User: The target is a DUF2288 domain-containing protein, or possibly one domain of it.

Target sequence: MTDHTSTLYAKLIGETAIIEWKALERFWAKGDLIWVAPGLDLIEVASAFAQNQSETVAKWRSDGTVVPVPVDIATSLQARDPEIWAVVVSPFILIQEKTSQMH

Starting minibinder, 83 residues: SVEVDEALVRFIDRAAEALEAAVGEGEADKIMIRALKALPRIEEDPGAYYEVLSYLARYVSRRDLEEIRGALEEYVEARRRAQ

The predicted pose of the binder on its target:
Amino acid sequence: MTDHTSTLYAKLIGETAIIEWKALERFWAKGDLIWVAPGLDLIEVASAFAQNQSETVAKWRSDGTVVPVPVDIATSLQARDPEIWAVVVSPFILIQEKTSQMH
Amino acid sequence: SVEVDEALVRFIDRAAEALEAAVGEGEADKIMIRALKALPRIEEDPGAYYEVLSYLARYVSRRDLEEIRGALEEYVEARRRAQ
């Protein structure tokens, strides 16, 4: 298997940003936002999307851990306004709530 | 605050529309997210303001950039007033 992953991984890390929900709302309205559950590695998920790993993505979708952002999650993000990691894998923007440090 | 949120949305919309016109929707999203990377530092780091504008300037027209700059200034001013 040819491995683009080290260059791709570095590119995805560099393209990942902290963004508040209000800045993401327009993309949610367009259907572009994909929610990534806590506990998954956002960059590994983004890499799987970028490499068209359809079977892996389908498993996450069926598990409910990588899904288009549902209304209840969007409502929670808007109300709590946490920091959100975002990375683009066209045509999607993958987002994951940044958890605070455990204190 | 509502005022800060409205200013942010105006900035985002102006930049996104200009980028979409210049480079298409998919590429515009990448550029927007990259530009927004500096935004959390905008209050504490004067360089973050110029970083956002310098990056967008690579892609959008000078006329569009001037409108984007005005919206970004309104956002920065709104954040400062909200403190």

What is the site like?

Model: It has a hydrophobic patch, including Ile19, Ala23, Phe27, Val88 and Ile93, alongside the basic Lys22, Arg26 and Lys30 and the acidic Glu20 and Asp32. The binder meets it with its first two helices. All structures and binding effects here are computed predictions, not measurements. Each mutant is built on and compared with the reference, meaning the best design so far.

User: Is changing binder aspartate 29 to lysine likely to make it stickier toward the target?

Model: Yes, it is predicted to be stickier. In helix 2, Asp29 touches target Phe27 and pairs with target Lys30, but sits near the like charge of target Asp32. Lys29 forms a salt bridge with that aspartate, lies against target Phe27 and Ile93, and hydrogen-bonds to the backbone of target Pro91. Binder Glu25 takes over the pairing with target Lys30. Turning repulsion into attraction probably helps, and this mutant becomes the reference.

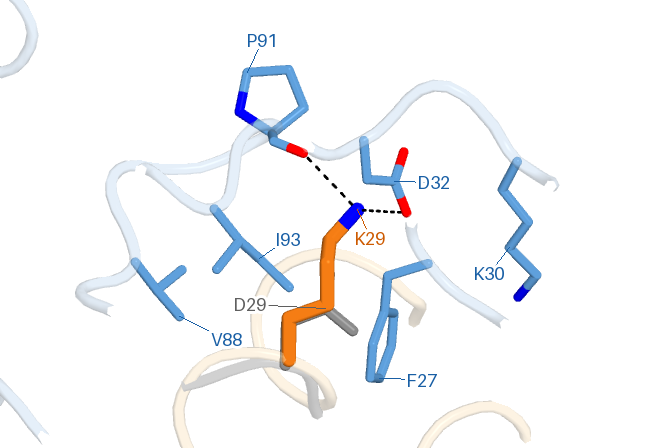
Binder aspartate 29 (gray) to lysine (orange), with target residues including Phe27, Asp32, Pro91 and Ile93 in blue. Here and below, any dashes link polar atoms that lie close in one sampled model; the text follows the consensus of the predictions, so the two can differ.

User: Which direction does binding move with isoleucine 12 to proline?

Model: Sharply downward, in the prediction. Ile12 rests against target Ala23, whereas the mutant cannot be placed reliably on the target. Proline lacks the backbone hydrogen that a helix needs, so it may disrupt helix 1.

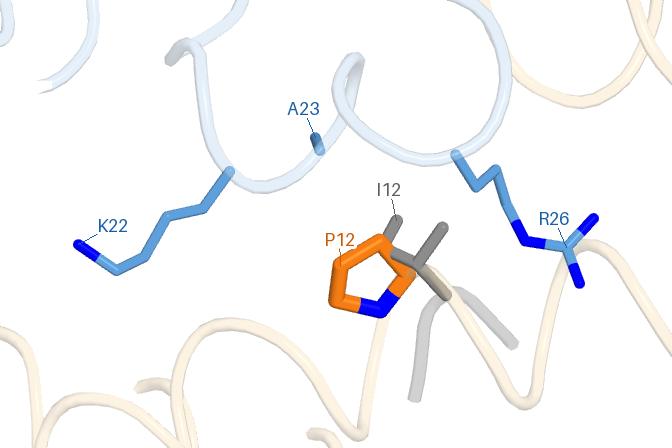
Binder isoleucine 12 to proline, with target Lys22, Ala23 and Arg26.

User: What would you expect binder glutamate 20 to lysine to do to binding strength?

Model: I would expect it to weaken binding greatly. From helix 1, the glutamate forms salt bridges with target Arg26 and Lys30, while lysine finds no lasting partner. This basic patch appears to want a negative charge opposite it.

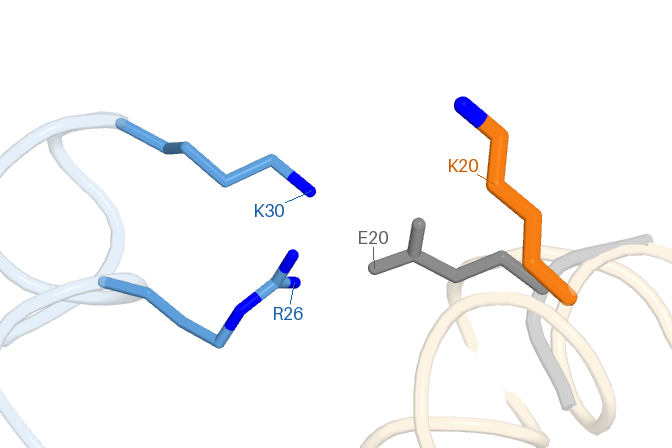
Binder glutamate 20 to lysine, with target Arg26 and Lys30.

User: Would changing binder lysine 30 to arginine hurt its grip?

Model: No, predicted binding holds about steady. The lysine, in helix 2, touches target Val88 near the like charge of target Lys11. Arginine keeps the positive charge and only grazes target Glu15 and Val88. Contacts appear elsewhere, including a hydrogen bond from binder Tyr75 to target Glu20, but bring no clear benefit. The reference keeps lysine.

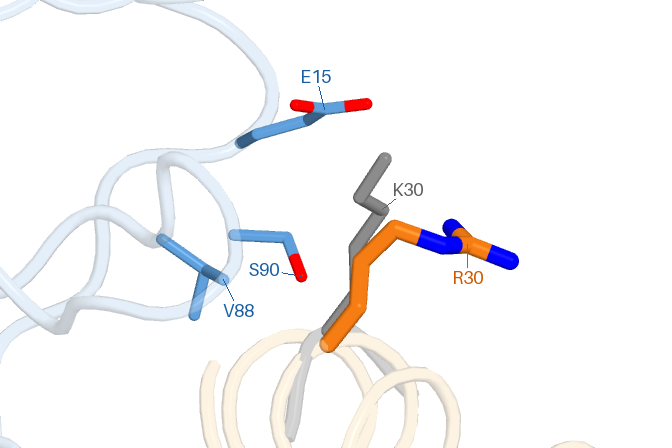
Binder lysine 30 to arginine, with target Glu15, Val88 and Ser90.

User: Would isoleucine 12 to valine tighten or loosen the grip?

Model: Tighten it, as modelled. Valine is one carbon smaller and still touches target Ala23. Binder Leu8 and Leu36 now also reach that alanine, and binder Met32 meets target Phe27, so the smaller side chain may let its neighbours settle closer. Val12 joins Lys29 in the reference.

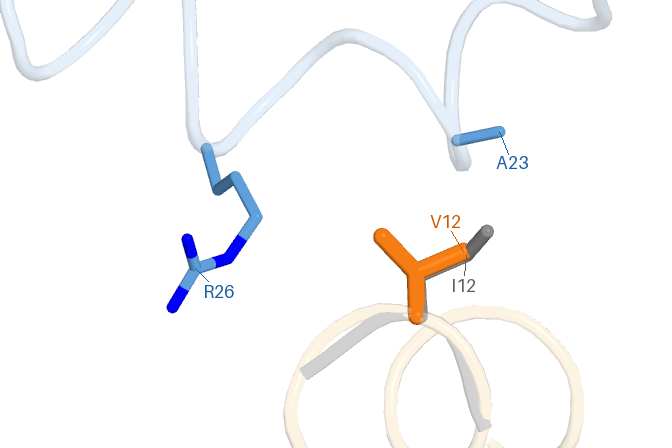
Binder isoleucine 12 to valine, with target Ala23 and Arg26.

User: Evaluate the effect of isoleucine 33 to leucine on affinity.

Model: There is no discernible effect on predicted affinity. Ile33, in helix 2, touches target Val88, and leucine also reaches target Ile19, Ala86, Val87 and Ile93. However, binder Lys29 loses its hydrogen bond to target Pro91, and binder Leu8 and Met32 part from target Lys22 and Phe27, respectively. The gains and losses may cancel, and Ile33 stays.

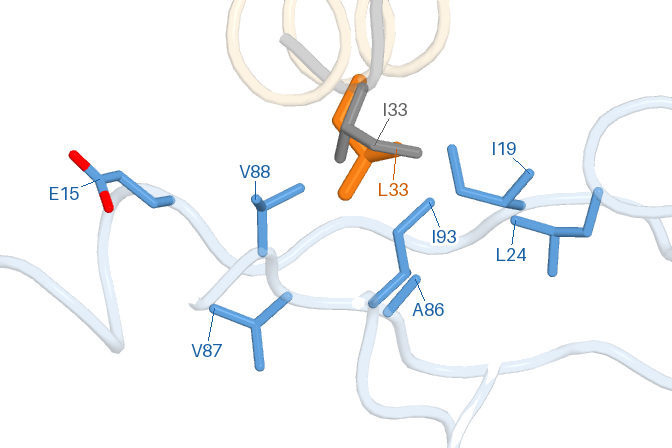
Binder isoleucine 33 to leucine, with target Ile19, Ala86, Val87, Val88 and Ile93.

User: Are glutamate 17 to aspartate and tyrosine 55 to isoleucine together likely to make the binder stickier?

Model: Yes, the pair is predicted to be stickier. Glu17, in helix 1, only brushes target Arg26, while the shorter aspartate forms a salt bridge with it. That arginine also gains packing from binder Val12 and a hydrogen bond from the backbone of binder Asp13, and the backbone of binder Gly26 bonds to target Ser90. Position 55, in helix 3, has no consistent target contact before or after. Asp17 offers the more visible explanation, but neither change is tested alone. Both enter the reference.

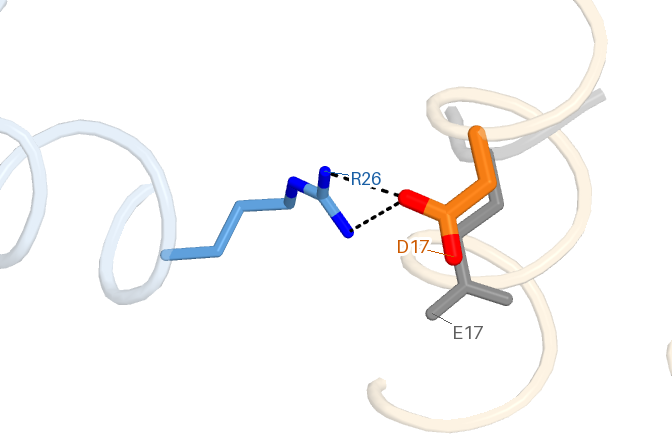
Binder glutamate 17 to aspartate, with target Arg26.

User: Which way does binding move with aspartate 5 to tyrosine?

Model: Predicted binding moves far downward. Asp5, early in helix 1, lies against target Lys22 near the like charge of target Glu20. Tyrosine keeps the Lys22 contact and adds a hydrogen bond to target Glu25, so the contacts do not explain the loss.

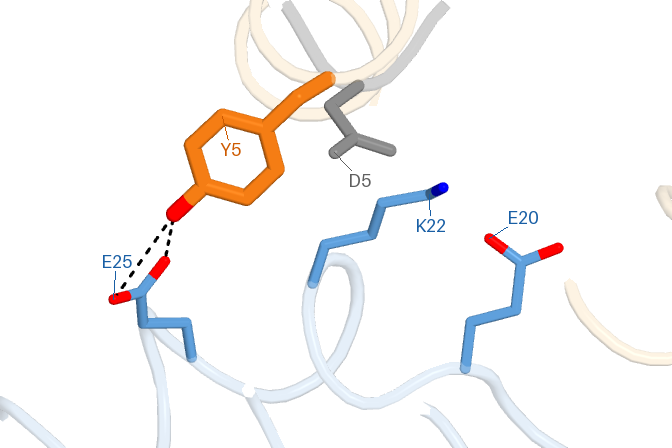
Binder aspartate 5 to tyrosine, with target Glu20, Lys22 and Glu25.

User: What should leucine 8 to phenylalanine do to binding, if anything?

Model: It is expected to weaken it. Either side chain reaches from helix 1 to target Glu20, Lys22 and Ala23. With phenylalanine, though, target Arg26 loses its packing against binder Val12 and its bond to the backbone of binder Asp13. The bulkier ring may nudge the helix out of position.

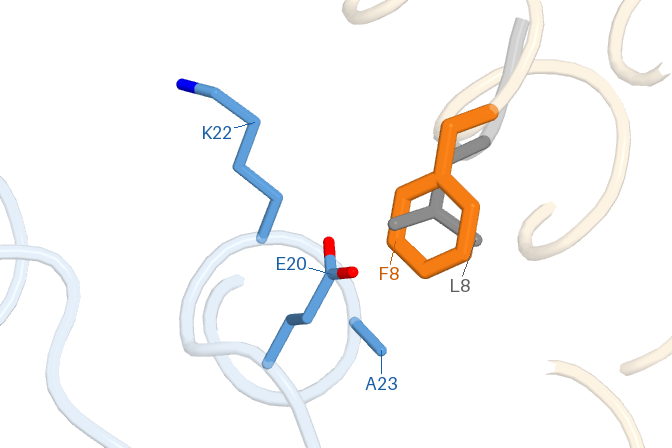
Binder leucine 8 to phenylalanine, with target Glu20, Lys22 and Ala23.

User: Would the isoleucine 33 to methionine mutant hurt the grip?

Model: Yes, modelled binding weakens. In the current reference, Ile33 contacts target Ile19 and Val88, and so does methionine, leaving the difference unexplained by contacts. One possibility is that a flexible, unbranched chain costs more to hold still than isoleucine or leucine.

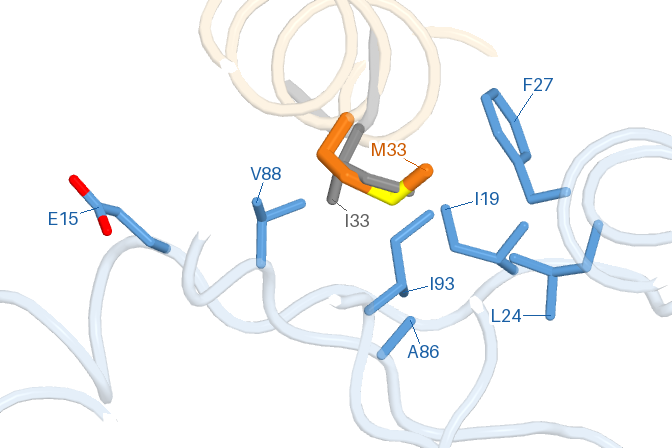
Binder isoleucine 33 to methionine, with target Ile19, Phe27, Val88 and Ile93.

User: Would leucine 8 to lysine with aspartate 13 to lysine tighten or loosen the grip?

Model: Loosen it greatly, by prediction. Leu8 normally sits against target Glu20, Lys22 and Ala23, and Asp13, also in helix 1, forms a salt bridge with target Arg26. The mutant has no dependable docking arrangement. Added positive charge near target Lys22 and Arg26 is a plausible cause, though the two changes cannot be separated.

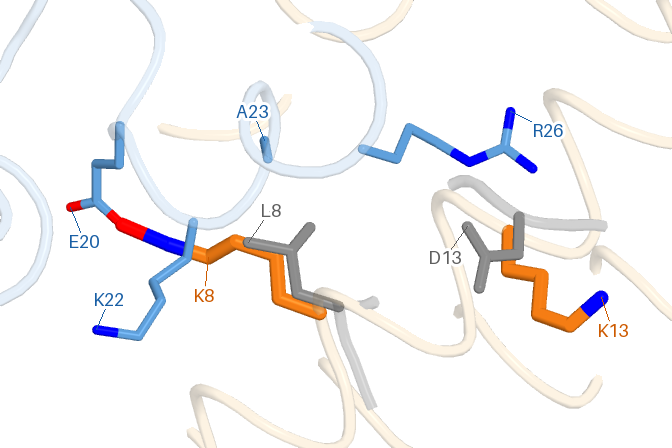
Binder leucine 8 to lysine and aspartate 13 to lysine, with target Glu20, Lys22, Ala23 and Arg26.

User: Evaluate the effect on affinity of alanine 16 to methionine with lysine 29 to alanine.

Model: Computed affinity decreases. Met16, in helix 1, keeps alanine's contact with target Arg26 and adds target Phe27. Ala29 only skims the hydrophobic patch and gives up lysine's bonds to target Asp32 and Pro91. Target Arg26 also loses several interactions, including its salt bridge with binder Glu20. Shortening position 29, crowding at position 16, or both could be responsible.

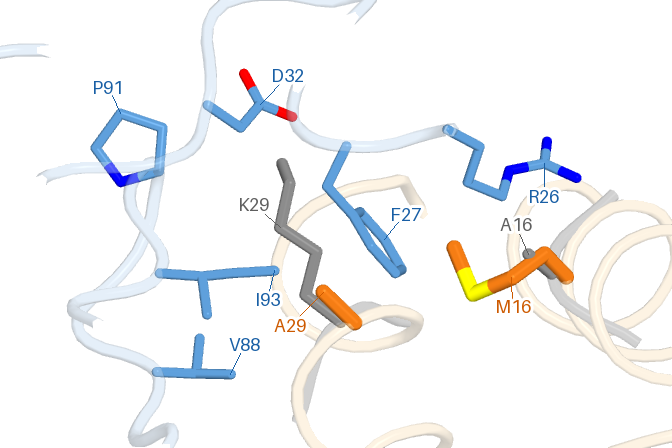
Binder lysine 29 to alanine and alanine 16 to methionine, with target Arg26, Phe27, Asp32 and Pro91.

User: Is aspartate 13 to glycine with isoleucine 33 to serine likely to make the binder stickier?

Model: No, it is predicted to be far less sticky. Gly13 retains the backbone hydrogen bond to target Arg26 but loses the salt bridge. The small, polar Ser33 scarcely reaches target Ile19 and Val88, which isoleucine covers. Lost charge pairing, lost hydrophobic packing and glycine's tendency to loosen helices may all contribute.

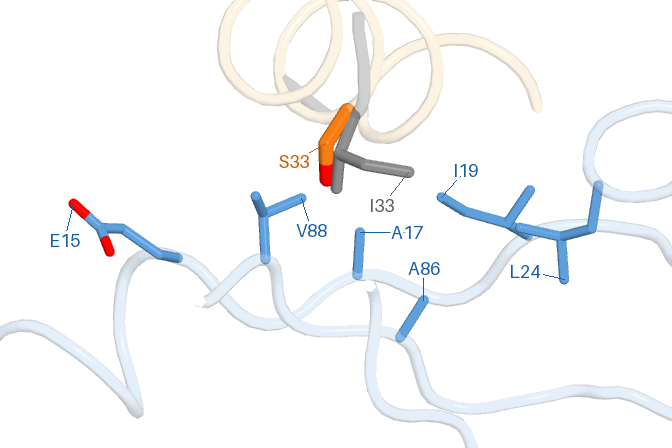
Binder isoleucine 33 to serine, with target Glu15, Ala17, Ile19 and Val88.

User: Where does binding move with binder lysine 29 to histidine and lysine 30 to valine?

Model: Predicted binding stays roughly flat. His29 preserves lysine's packing and its bond to the target Pro91 backbone, and meets target Asp32 with a hydrogen bond instead of a salt bridge. Val30 still touches target Val88 and removes the like charge near target Lys11, while binder Ile33 slips off target Ile19. A polar partner for Asp32 may be enough, although the changes could offset each other. Neither is kept.

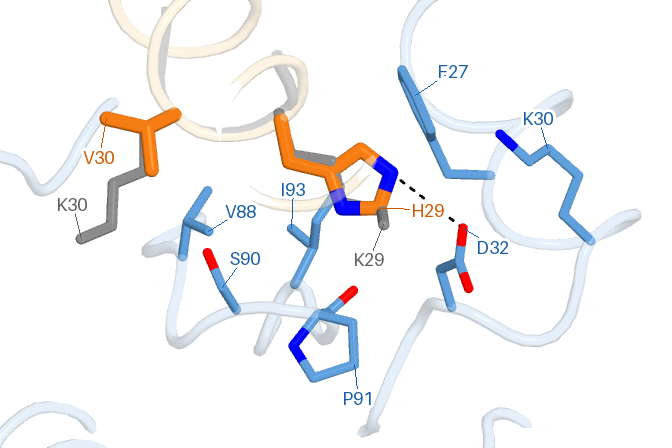
Binder lysine 29 to histidine and lysine 30 to valine, with target Phe27, Asp32, Val88 and Pro91.

User: What do you expect from aspartate 17 to glutamine with isoleucine 33 to tyrosine?

Model: Much weaker predicted binding. The reference pairs Asp17 with target Arg26 and sets Ile33 against target Ile19 and Val88, but the mutant's placement is too uncertain to assign contacts. Glutamine removes a charge and tyrosine adds a large ring with a polar tip, so either could be at fault.

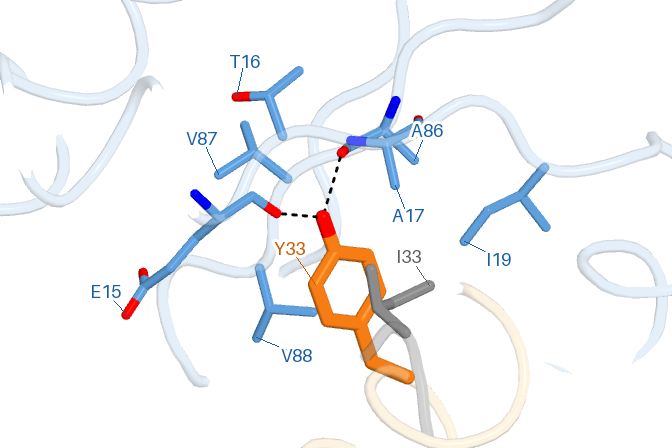
Binder isoleucine 33 to tyrosine, with target Glu15, Ile19, Ala86 and Val88.

User: Would isoleucine 33 to tryptophan hurt the grip?

Model: Yes, severely, according to the prediction. Tryptophan keeps isoleucine's contacts with target Ile19 and Val88, adds target Ala86, Val87 and Ile93, and hydrogen-bonds to the target Glu15 backbone. Yet the backbone bonds from binder Asp13 and Gly26 disappear, as does the packing of binder Lys29 against target Asp32. The large ring may gain its own contacts by displacing the surrounding interface.

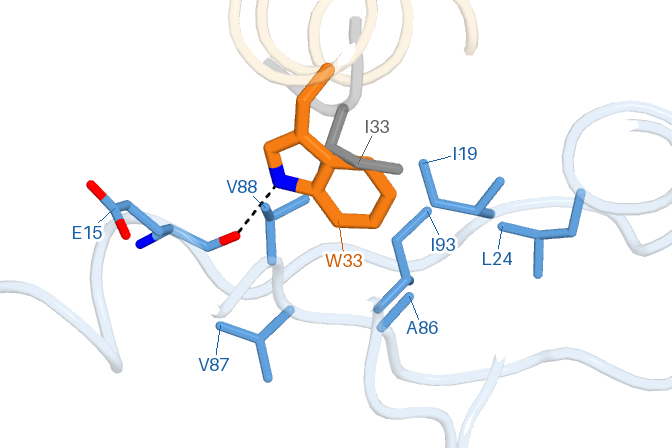
Binder isoleucine 33 to tryptophan, with target Glu15, Ile19, Ala86, Val88 and Ile93.

User: Which design comes out best overall?

Model: The one carrying aspartate 29 to lysine, isoleucine 12 to valine, glutamate 17 to aspartate and tyrosine 55 to isoleucine. It is predicted to bind far better than the start, with a confidently modelled interface.

Its sequence: SVEVDEALVRFVDRAADALEAAVGEGEAKKIMIRALKALPRIEEDPGAYYEVLSILARYVSRRDLEEIRGALEEYVEARRRAQ

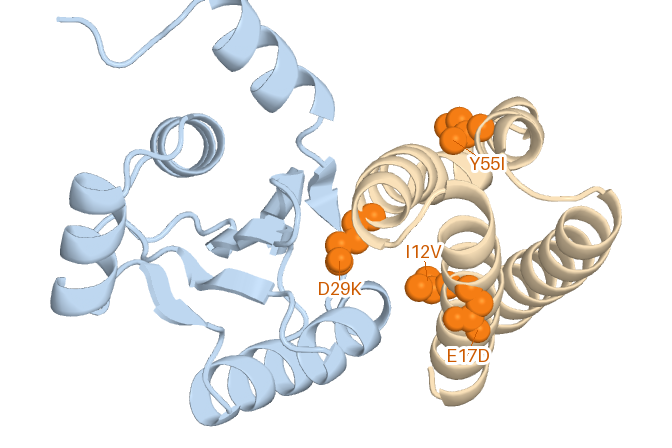
The whole final complex, with the target pale blue, the binder pale orange and side chains that differ from the start as orange spheres.

User: What does this target want from a binder?

Model: The predictions favor acidic side chains facing target Arg26 and Lys30, supplied by binder Asp13, Asp17, Glu20 and Glu25. Along helix 1, they favor modest aliphatic residues, Leu8 and Val12, against target Ala23. On helix 2, position 29 does best with a side chain that lies across target Phe27 and Ile93 while bonding to target Asp32 and Pro91: lysine, or histidine when tested alongside Val30. Binder position 33 suits isoleucine or leucine over target Ile19 and Val88, while position 30 appears more tolerant.

The predictions argue against proline at binder position 12, lysine at 20, methionine at 33, and the aromatic rings tried at 5, 8 and 33. Paired changes also caution against removing the acids at 13 and 17 or shrinking 29 and 33. Extra contacts at one position are a poor guide when they come at the expense of contacts elsewhere.